# Editing an antibody Fv against a ribosomal L7/L12 C-terminal domain protein

The starting design was an antibody Fv lying across a mostly helical face of its target, a ribosomal protein L7/L12 C-terminal domain-containing protein from Actinomycetota.

Target: MTSTNDIYERLGALEQLVKHLYERTGVPMPDLAAIARNEVSARVRELVASGNKIGAIKAYRDETNVDLATATRVIESLYA

Starting Fv: VH: EVQLQQSGPELVKPGASVKISCKASGYISDGPFSNWMKQSPEKSLEWIGEINARTGKTTDNQKFKAKATLTVDKSSSTAYMQLKSLTSEDSAVYYCARGLGLYWGQGTSVTVSS VL: DIVLTQSPASLAVSLGQRATISCRASESVAKDEYDVLQWYQQKPGQPPKVLIYANDTLQSGVPARFSGSGSGTDFSLNIHPVEEDDIAMYFCQQIAQYPYTFGGGTKLEIK

A model of the two together, with the target as the first chain:
Amino acid sequence: MTSTNDIYERLGALEQLVKHLYERTGVPMPDLAAIARNEVSARVRELVASGNKIGAIKAYRDETNVDLATATRVIESLYA
Amino acid sequence: EVQLQQSGPELVKPGASVKISCKASGYISDGPFSNWMKQSPEKSLEWIGEINARTGKTTDNQKFKAKATLTVDKSSSTAYMQLKSLTSEDSAVYYCARGLGLYWGQGTSVTVSS
Amino acid sequence: DIVLTQSPASLAVSLGQRATISCRASESVAKDEYDVLQWYQQKPGQPPKVLIYANDTLQSGVPARFSGSGSGTDFSLNIHPVEEDDIAMYFCQQIAQYPYTFGGGTKLEIK
Repeated sequence: MTSTNDIYERLGALEQLVKHLYERTGVPMPDLAAIARNEVSARVRELVASGNKIGAIKAYRDETNVDLATATRVIESLYA
Repeated sequence: EVQLQQSGPELVKPGASVKISCKASGYISDGPFSNWMKQSPEKSLEWIGEINARTGKTTDNQKFKAKATLTVDKSSSTAYMQLKSLTSEDSAVYYCARGLGLYWGQGTSVTVSS
Repeated sequence: DIVLTQSPASLAVSLGQRATISCRASESVAKDEYDVLQWYQQKPGQPPKVLIYANDTLQSGVPARFSGSGSGTDFSLNIHPVEEDDIAMYFCQQIAQYPYTFGGGTKLEIK
């Protein structure tokens, strides 16, 4: 049975492995904390409010370096 | 891996109705927006409308408002489009899409024949 | 409605050369400092596949030989060098305002 501590230890190990893989490619690693919290900047919130989904997605990616699929999910989640 | 699975091809008579399904799975399956497109045999693409699965709100292309009705089933992550009063001009491949065109379903061929 | 006019309707290009496809909008597709225009590739029997979004941002997994440029109302998709795998239809789409609209398409062939 996997304990909560085991889960956190596995997540930490996976994050380090993912970081290593990104470093080998030269691609900047995404902001995992922003992804987990669905947090967006005031600029992104303004773009969402104006109905500019593509602008919001691009702005969010510029700020967090997440991939397009992740950015799309985050931005679309902000709509009622 | 994101997948959009559409229902199979339809061969129907004029005046009939069809209901096309589009089931999302994977990373974006819980996103609220589904878009629908029509591609005519001449390969032109037209946007039919968009539905927000969380609110049920649609934004319809006026050209298709009387032809197409968009609905969703939140519990199954499935979007639907009903086409009514079919004529030969409705014969086309219909696509659902998520993520503003990032992911497309495989298409559903509708053939209206006399 | 924003009308997108693609040209040419058909284009034949030698392997290794440059293909340029034009998309002209009847009004600006700029929204909040972004040109909200997308480019799609469609091969026979397949759904369209997004190549470029926000005019010039390449989708993951799309080769760097594809590029988008332009602003406001005049946009181009460039393919250089053209490879045999690039035989397809190409469409532009604007997502700046409802109703979303597509260009008429451009067929790319290898000569």

Binder residues are marked HC (heavy chain) or LC (light chain) and numbered sequentially along each chain. HC CDR1 covered target A69 to Y79, while HC CDR3 sat centrally against K53, I54, I57, L68 and A69. The LC held the other flank, around target L47 to R61.

All structures and binding outcomes here were computed, not measured. Each mutant was built on and compared with the best design so far, called the reference.

## HC E50W/N52T

In CDR2, HC E50 formed a salt bridge with target K53, and HC N52 grazed target A80. With both replaced, binding would probably be about the same. Neither new residue made a lasting contact, suggesting that the salt bridge was dispensable. The edits were not kept.

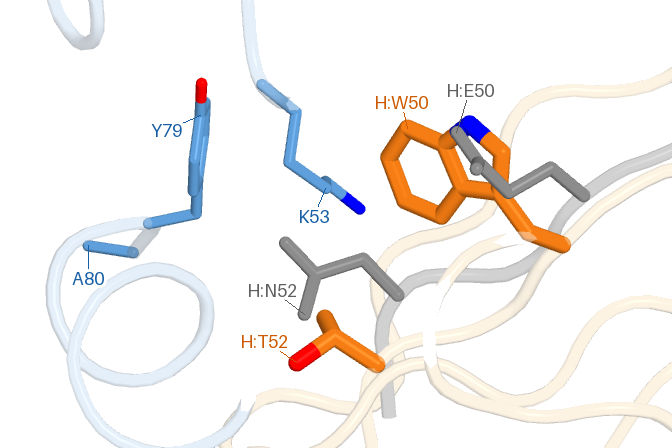
HC E50W/N52T near target K53, Y79 and A80, with old side chains gray, new ones orange and target residues blue. Only one of the repeated predictions is pictured each time, with dashes for its possible hydrogen bonds; the discussion ignores those that don't recur across predictions.

## HC L102S/Y103W and LC T57N

In CDR3, HC L102 packed against target L68 and A69, and HC Y103 brushed A69. LC T57, in CDR2, hydrogen-bonded to target K58. The interface after these edits was plausibly less stable, and they were dropped. The mutant could not be placed reliably. Serine would give up a hydrophobic contact, but any of the edits could have been responsible.

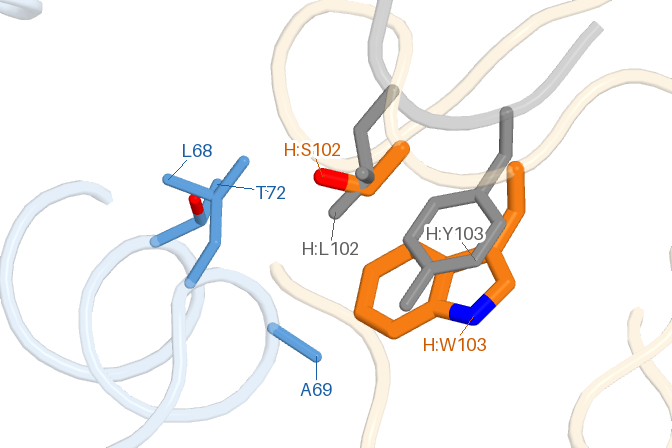
HC L102S/Y103W beside target L68, A69 and T72.

## HC L102V and LC D32L

HC L102 lay on target L68 and A69. LC D32, in CDR1, packed against target L47 and hydrogen-bonded to S50, N52 and, through the backbone, R43. Predicted binding was weaker than in the reference, which stood. No trustworthy pose emerged. Valine has less reach than leucine, and leucine lacks aspartate's side-chain hydrogen bonds, so either edit may have cost something.

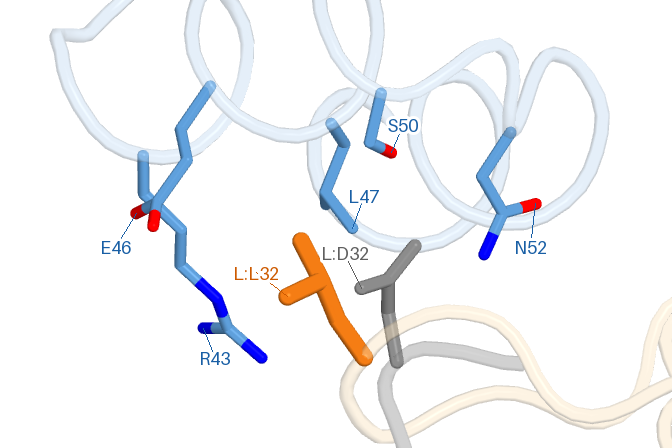
LC D32L with target R43, L47, S50 and N52.

## LC K31R/Y34V

In CDR1, LC K31 rested on target N52 and made a backbone hydrogen bond to it, while LC Y34 spread over target L47, G55 and K58. These edits would probably leave binding unchanged, and they were not kept. The arginine retained the lysine's contacts and hydrogen-bonded to the target S50 backbone, whereas the valine reached only G55. LC Q59 also settled against target L68, so gains and losses may have cancelled.

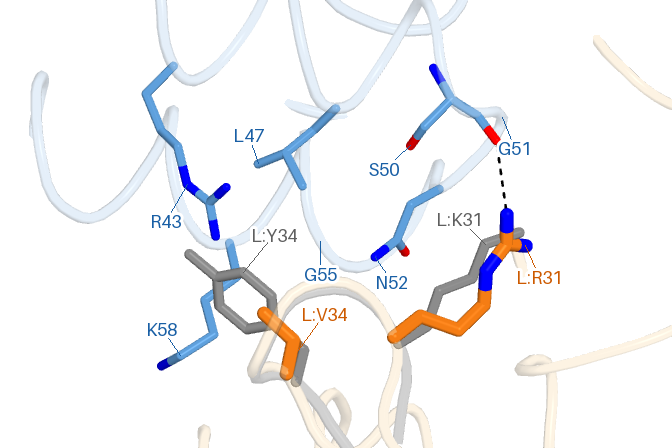
LC K31R/Y34V with target L47, S50, N52, G55 and K58.

## HC T55F and LC Q38L

HC T55 (CDR2) only skimmed target A80, as LC Q38 (CDR1) did target I54. The edited interface was plausibly as stable as before. Both hydrophobic replacements packed against those same partners, but HC Y27 lost target R73, perhaps offsetting the gain. The reference stayed.

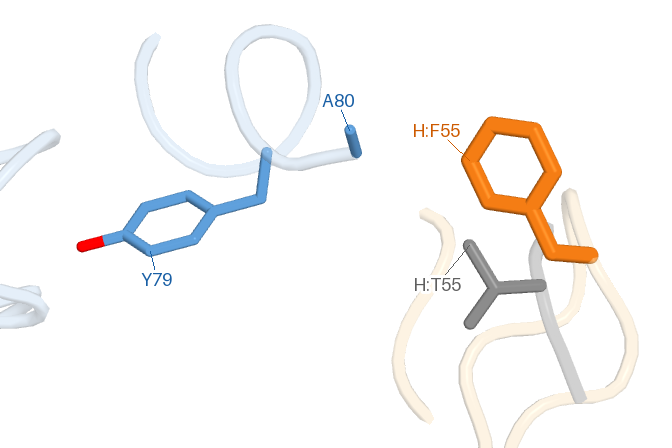
HC T55F near target Y79 and A80.

## HC G31F/L100M

HC G31, in CDR1, scarcely met target E76, and HC L100, in CDR3, packed against target K53, I54 and I57. This mutant was predicted to bind more strongly and became the reference.

The phenylalanine lay across target A69, T72 and R73, while the methionine kept K53 and I54 but released I57. HC D30 replaced HC Y27 against target R73, HC L102 gained target T72, and LC Y53 gained target K58. A ring covering helix surface that glycine had left bare is an attractive explanation, though neither edit was tested alone.

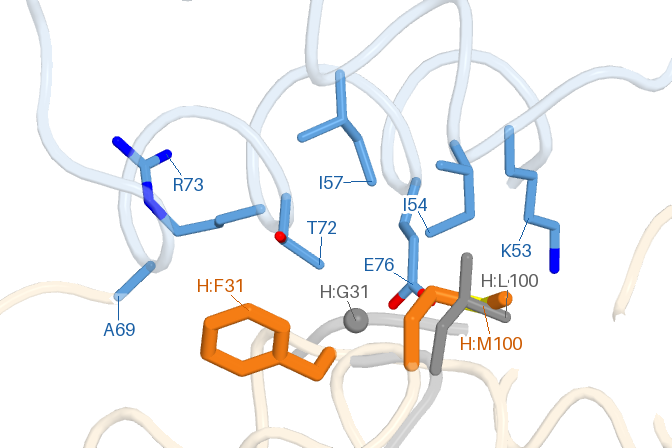
HC G31F/L100M with target K53, I54, I57, A69, T72 and R73.

## HC F33V/L102I and LC L58F

HC F33, in CDR1, packed against target K53, E76 and Y79, and HC L102 against L68, A69 and T72. LC L58, in CDR2, grazed target R61. These edits would probably compromise binding, and they were discarded.

The valine held only target E76, and the isoleucine lost T72. LC F58 made a backbone hydrogen bond to target R61 and LC Y53 gained I54, but packing on target K58 and A80 diminished. Reduced coverage by the HC seemed the likeliest cause.

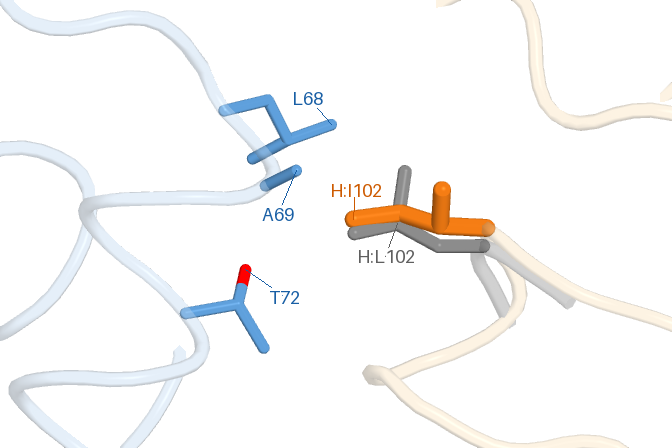
HC L102I against target L68, A69 and T72.

## HC F31P/G99K

HC F31 covered target A69, T72 and R73, and HC G99, in CDR3, lay just within reach of target T72 and E76. The interface after these edits was plausibly far less stable, and the reference stood. The model found no convincing placement. Proline would remove the ring and constrain the loop, while lysine might not fit where glycine had been.

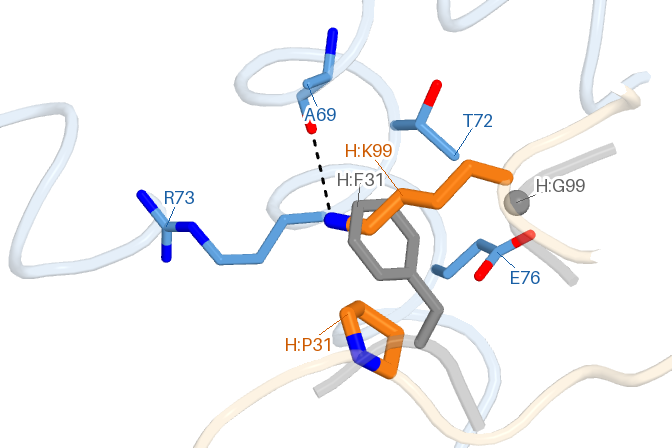
HC F31P/G99K with target A69, T72, R73 and E76.

## LC T57D

LC T57 hydrogen-bonded to target K58. With aspartate there, predicted binding was stronger, and the mutant became the reference. The carboxylate formed salt bridges with target K58 and R61, although HC R54 slipped off target A80. This edit stood alone, so the gain belonged to it, most likely through charge complementarity with the basic patch.

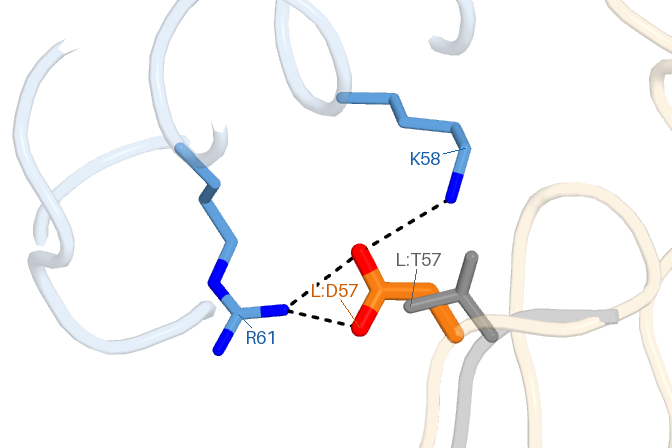
LC T57D with target K58 and R61.

## HC A53T and LC Y34D/V36S

HC A53, in CDR2, had no stable target contact. In CDR1, LC Y34 covered target L47, G55 and K58, and LC V36 packed on target I54. Together these edits would probably improve binding, and all were carried forward.

LC D34 formed a salt bridge with target K58, hydrogen-bonded to N52 and packed on I54 and G55. LC S36 only brushed I54, and HC T53 stayed clear. HC P32 and HC F33 gained target A80 and HC Y27 bonded to the target T70 backbone, while some packing on target L47, K53 and I54 was lost. Another acid beside K58 may explain the gain, since valine at LC 34 had brought none, but both came with other edits.

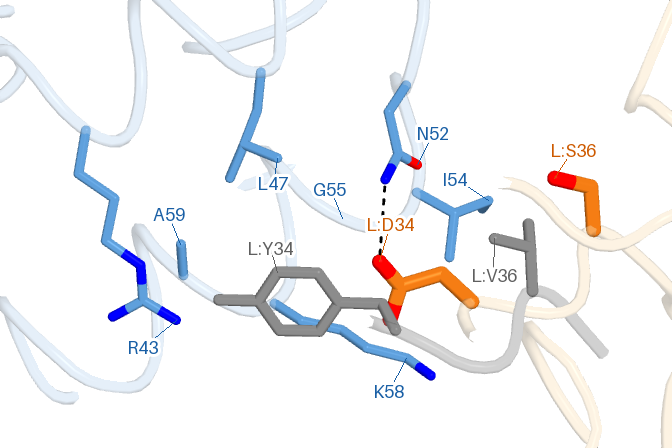
LC Y34D/V36S with target L47, N52, I54, G55 and K58.

## HC F33Y/R54Y/G99R

HC F33 packed against target E76, Y79 and A80, HC R54 hydrogen-bonded to target S77, and HC G99 grazed T72 and E76. The resulting interface was plausibly much less stable, and the edits were dropped. The complex could not be modelled with confidence. Both mutants with a long basic residue at HC 99 had fared very poorly, hinting at a lack of room, though neither isolated that edit.

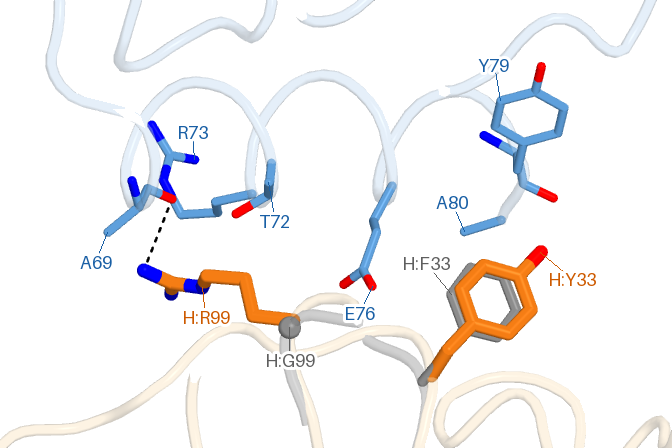
HC F33Y/G99R near target T72, E76, Y79 and A80.

## HC D30S/K57E and LC K31R/I95L

HC D30 packed on target R73, and HC K57, in CDR2, made no steady contact. LC K31 held target N52, while LC I95, in CDR3, only skimmed target I54. Binding was predicted to be stronger, and this mutant became the reference.

HC S30 and LC R31 kept their predecessors' contacts, HC E57 stayed clear, and LC L95 packed against target I54. LC S36 also closed on I54, LC D32 regained target L47, and LC Y53 hydrogen-bonded to target R61. Meanwhile LC D34 lost target N52 and I54, and HC Y27 lost its bond to the T70 backbone. A snugger fit around I54 may have helped, but no single edit could be credited.

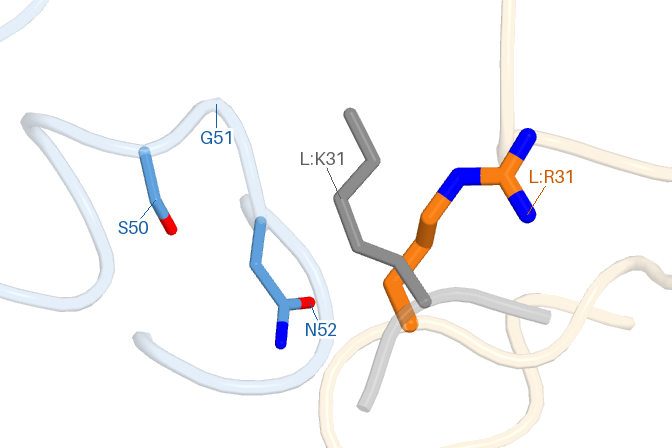
LC K31R beside target S50, G51 and N52.

## LC N55A

LC N55, in CDR2, had no persistent target contact. Alanine there would probably leave binding as it was. It made no contact either, and LC D34 regained its hydrogen bond to target N52 without evident benefit. The edit was not kept.

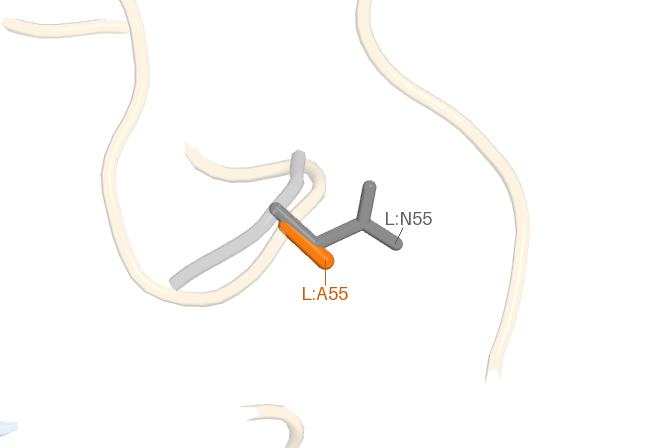
LC N55A, with no target residue close enough to draw.

## LC Q59L

LC Q59, in CDR2, lightly touched target L68. The interface after the edit was plausibly just as stable. Leucine packed on L68, but LC Y53 lost its packing on target R61, possibly an even trade. The reference stayed.

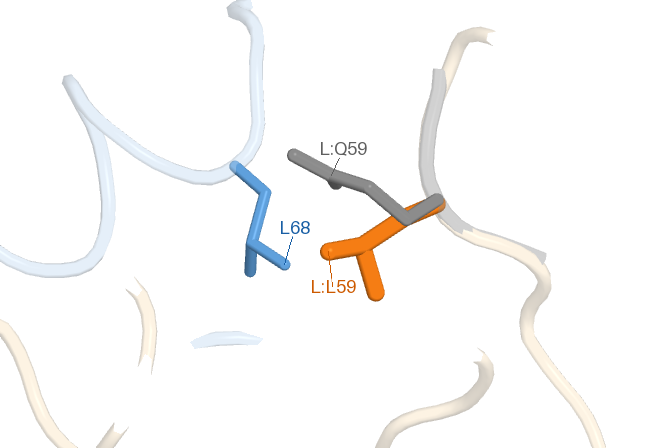
LC Q59L beside target L68.

## HC I28V

HC I28, in CDR1, did not steadily engage the target. Predicted binding with valine was about as strong as in the reference, and the edit was not kept. The valine also stayed clear, probably explaining the indifference, although the hydrogen bond from LC D34 to target N52 reappeared.

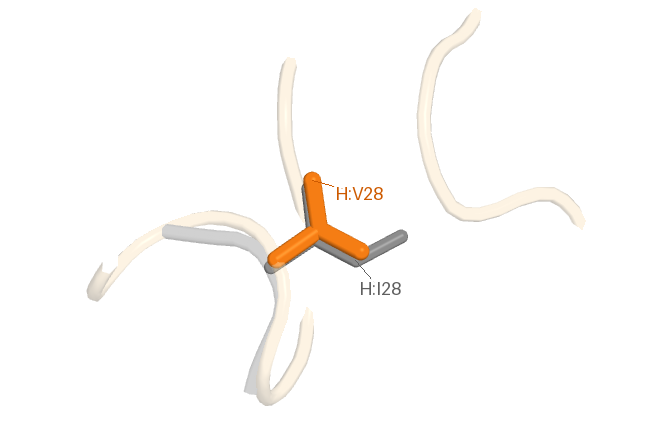
HC I28V, with no target residue near enough to show.

## The resulting design

The best design carried HC D30S/G31F/A53T/K57E/L100M and LC K31R/Y34D/V36S/T57D/I95L. It was predicted to bind far better than the start, with moderate confidence in the modelled interface.

Final Fv: VH: EVQLQQSGPELVKPGASVKISCKASGYISSFPFSNWMKQSPEKSLEWIGEINTRTGETTDNQKFKAKATLTVDKSSSTAYMQLKSLTSEDSAVYYCARGMGLYWGQGTSVTVSS VL: DIVLTQSPASLAVSLGQRATISCRASESVARDEDDSLQWYQQKPGQPPKVLIYANDDLQSGVPARFSGSGSGTDFSLNIHPVEEDDIAMYFCQQLAQYPYTFGGGTKLEIK

In its model, LC D57 kept the salt bridge to target K58, but its bridge to R61 and that of LC D34 to K58 were not seen.

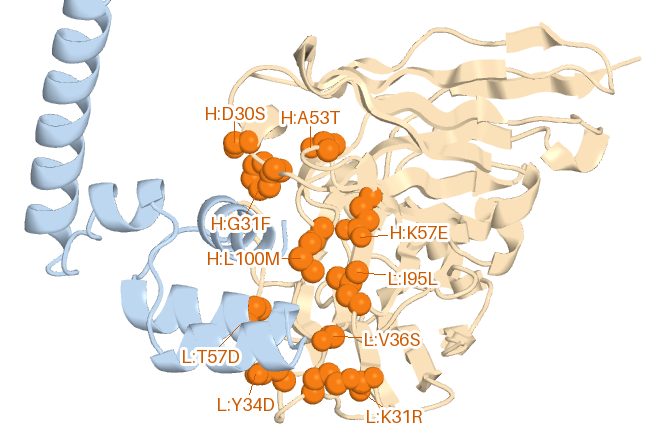
The final complex, with the target pale blue, the binder pale orange and side chains that differ from the start as orange spheres.

## What this target wants

The predictions favored broad hydrophobic cover of the helices: aromatic rings at HC 31 and HC 33 along target A69 to A80, methionine at HC 100 spanning K53, I54, T72 and E76, and leucine at HC 102 on L68, A69 and T72. On the LC side they favored leucine at LC 95 against target I54, hydrogen bonds from LC R31 and LC D32 to target N52, and LC Y53 against target R61 and L68. The clearest preference was an acid at LC 57 facing target K58, the only gain traced to a single edit.

They argued against long basic residues in place of HC G99, proline at HC 31, and replacing HC F33, HC L102 or LC D32, though all that evidence came from combined edits. Extra hydrophobic contact at HC 55, LC 38 or LC 59 brought no predicted gain.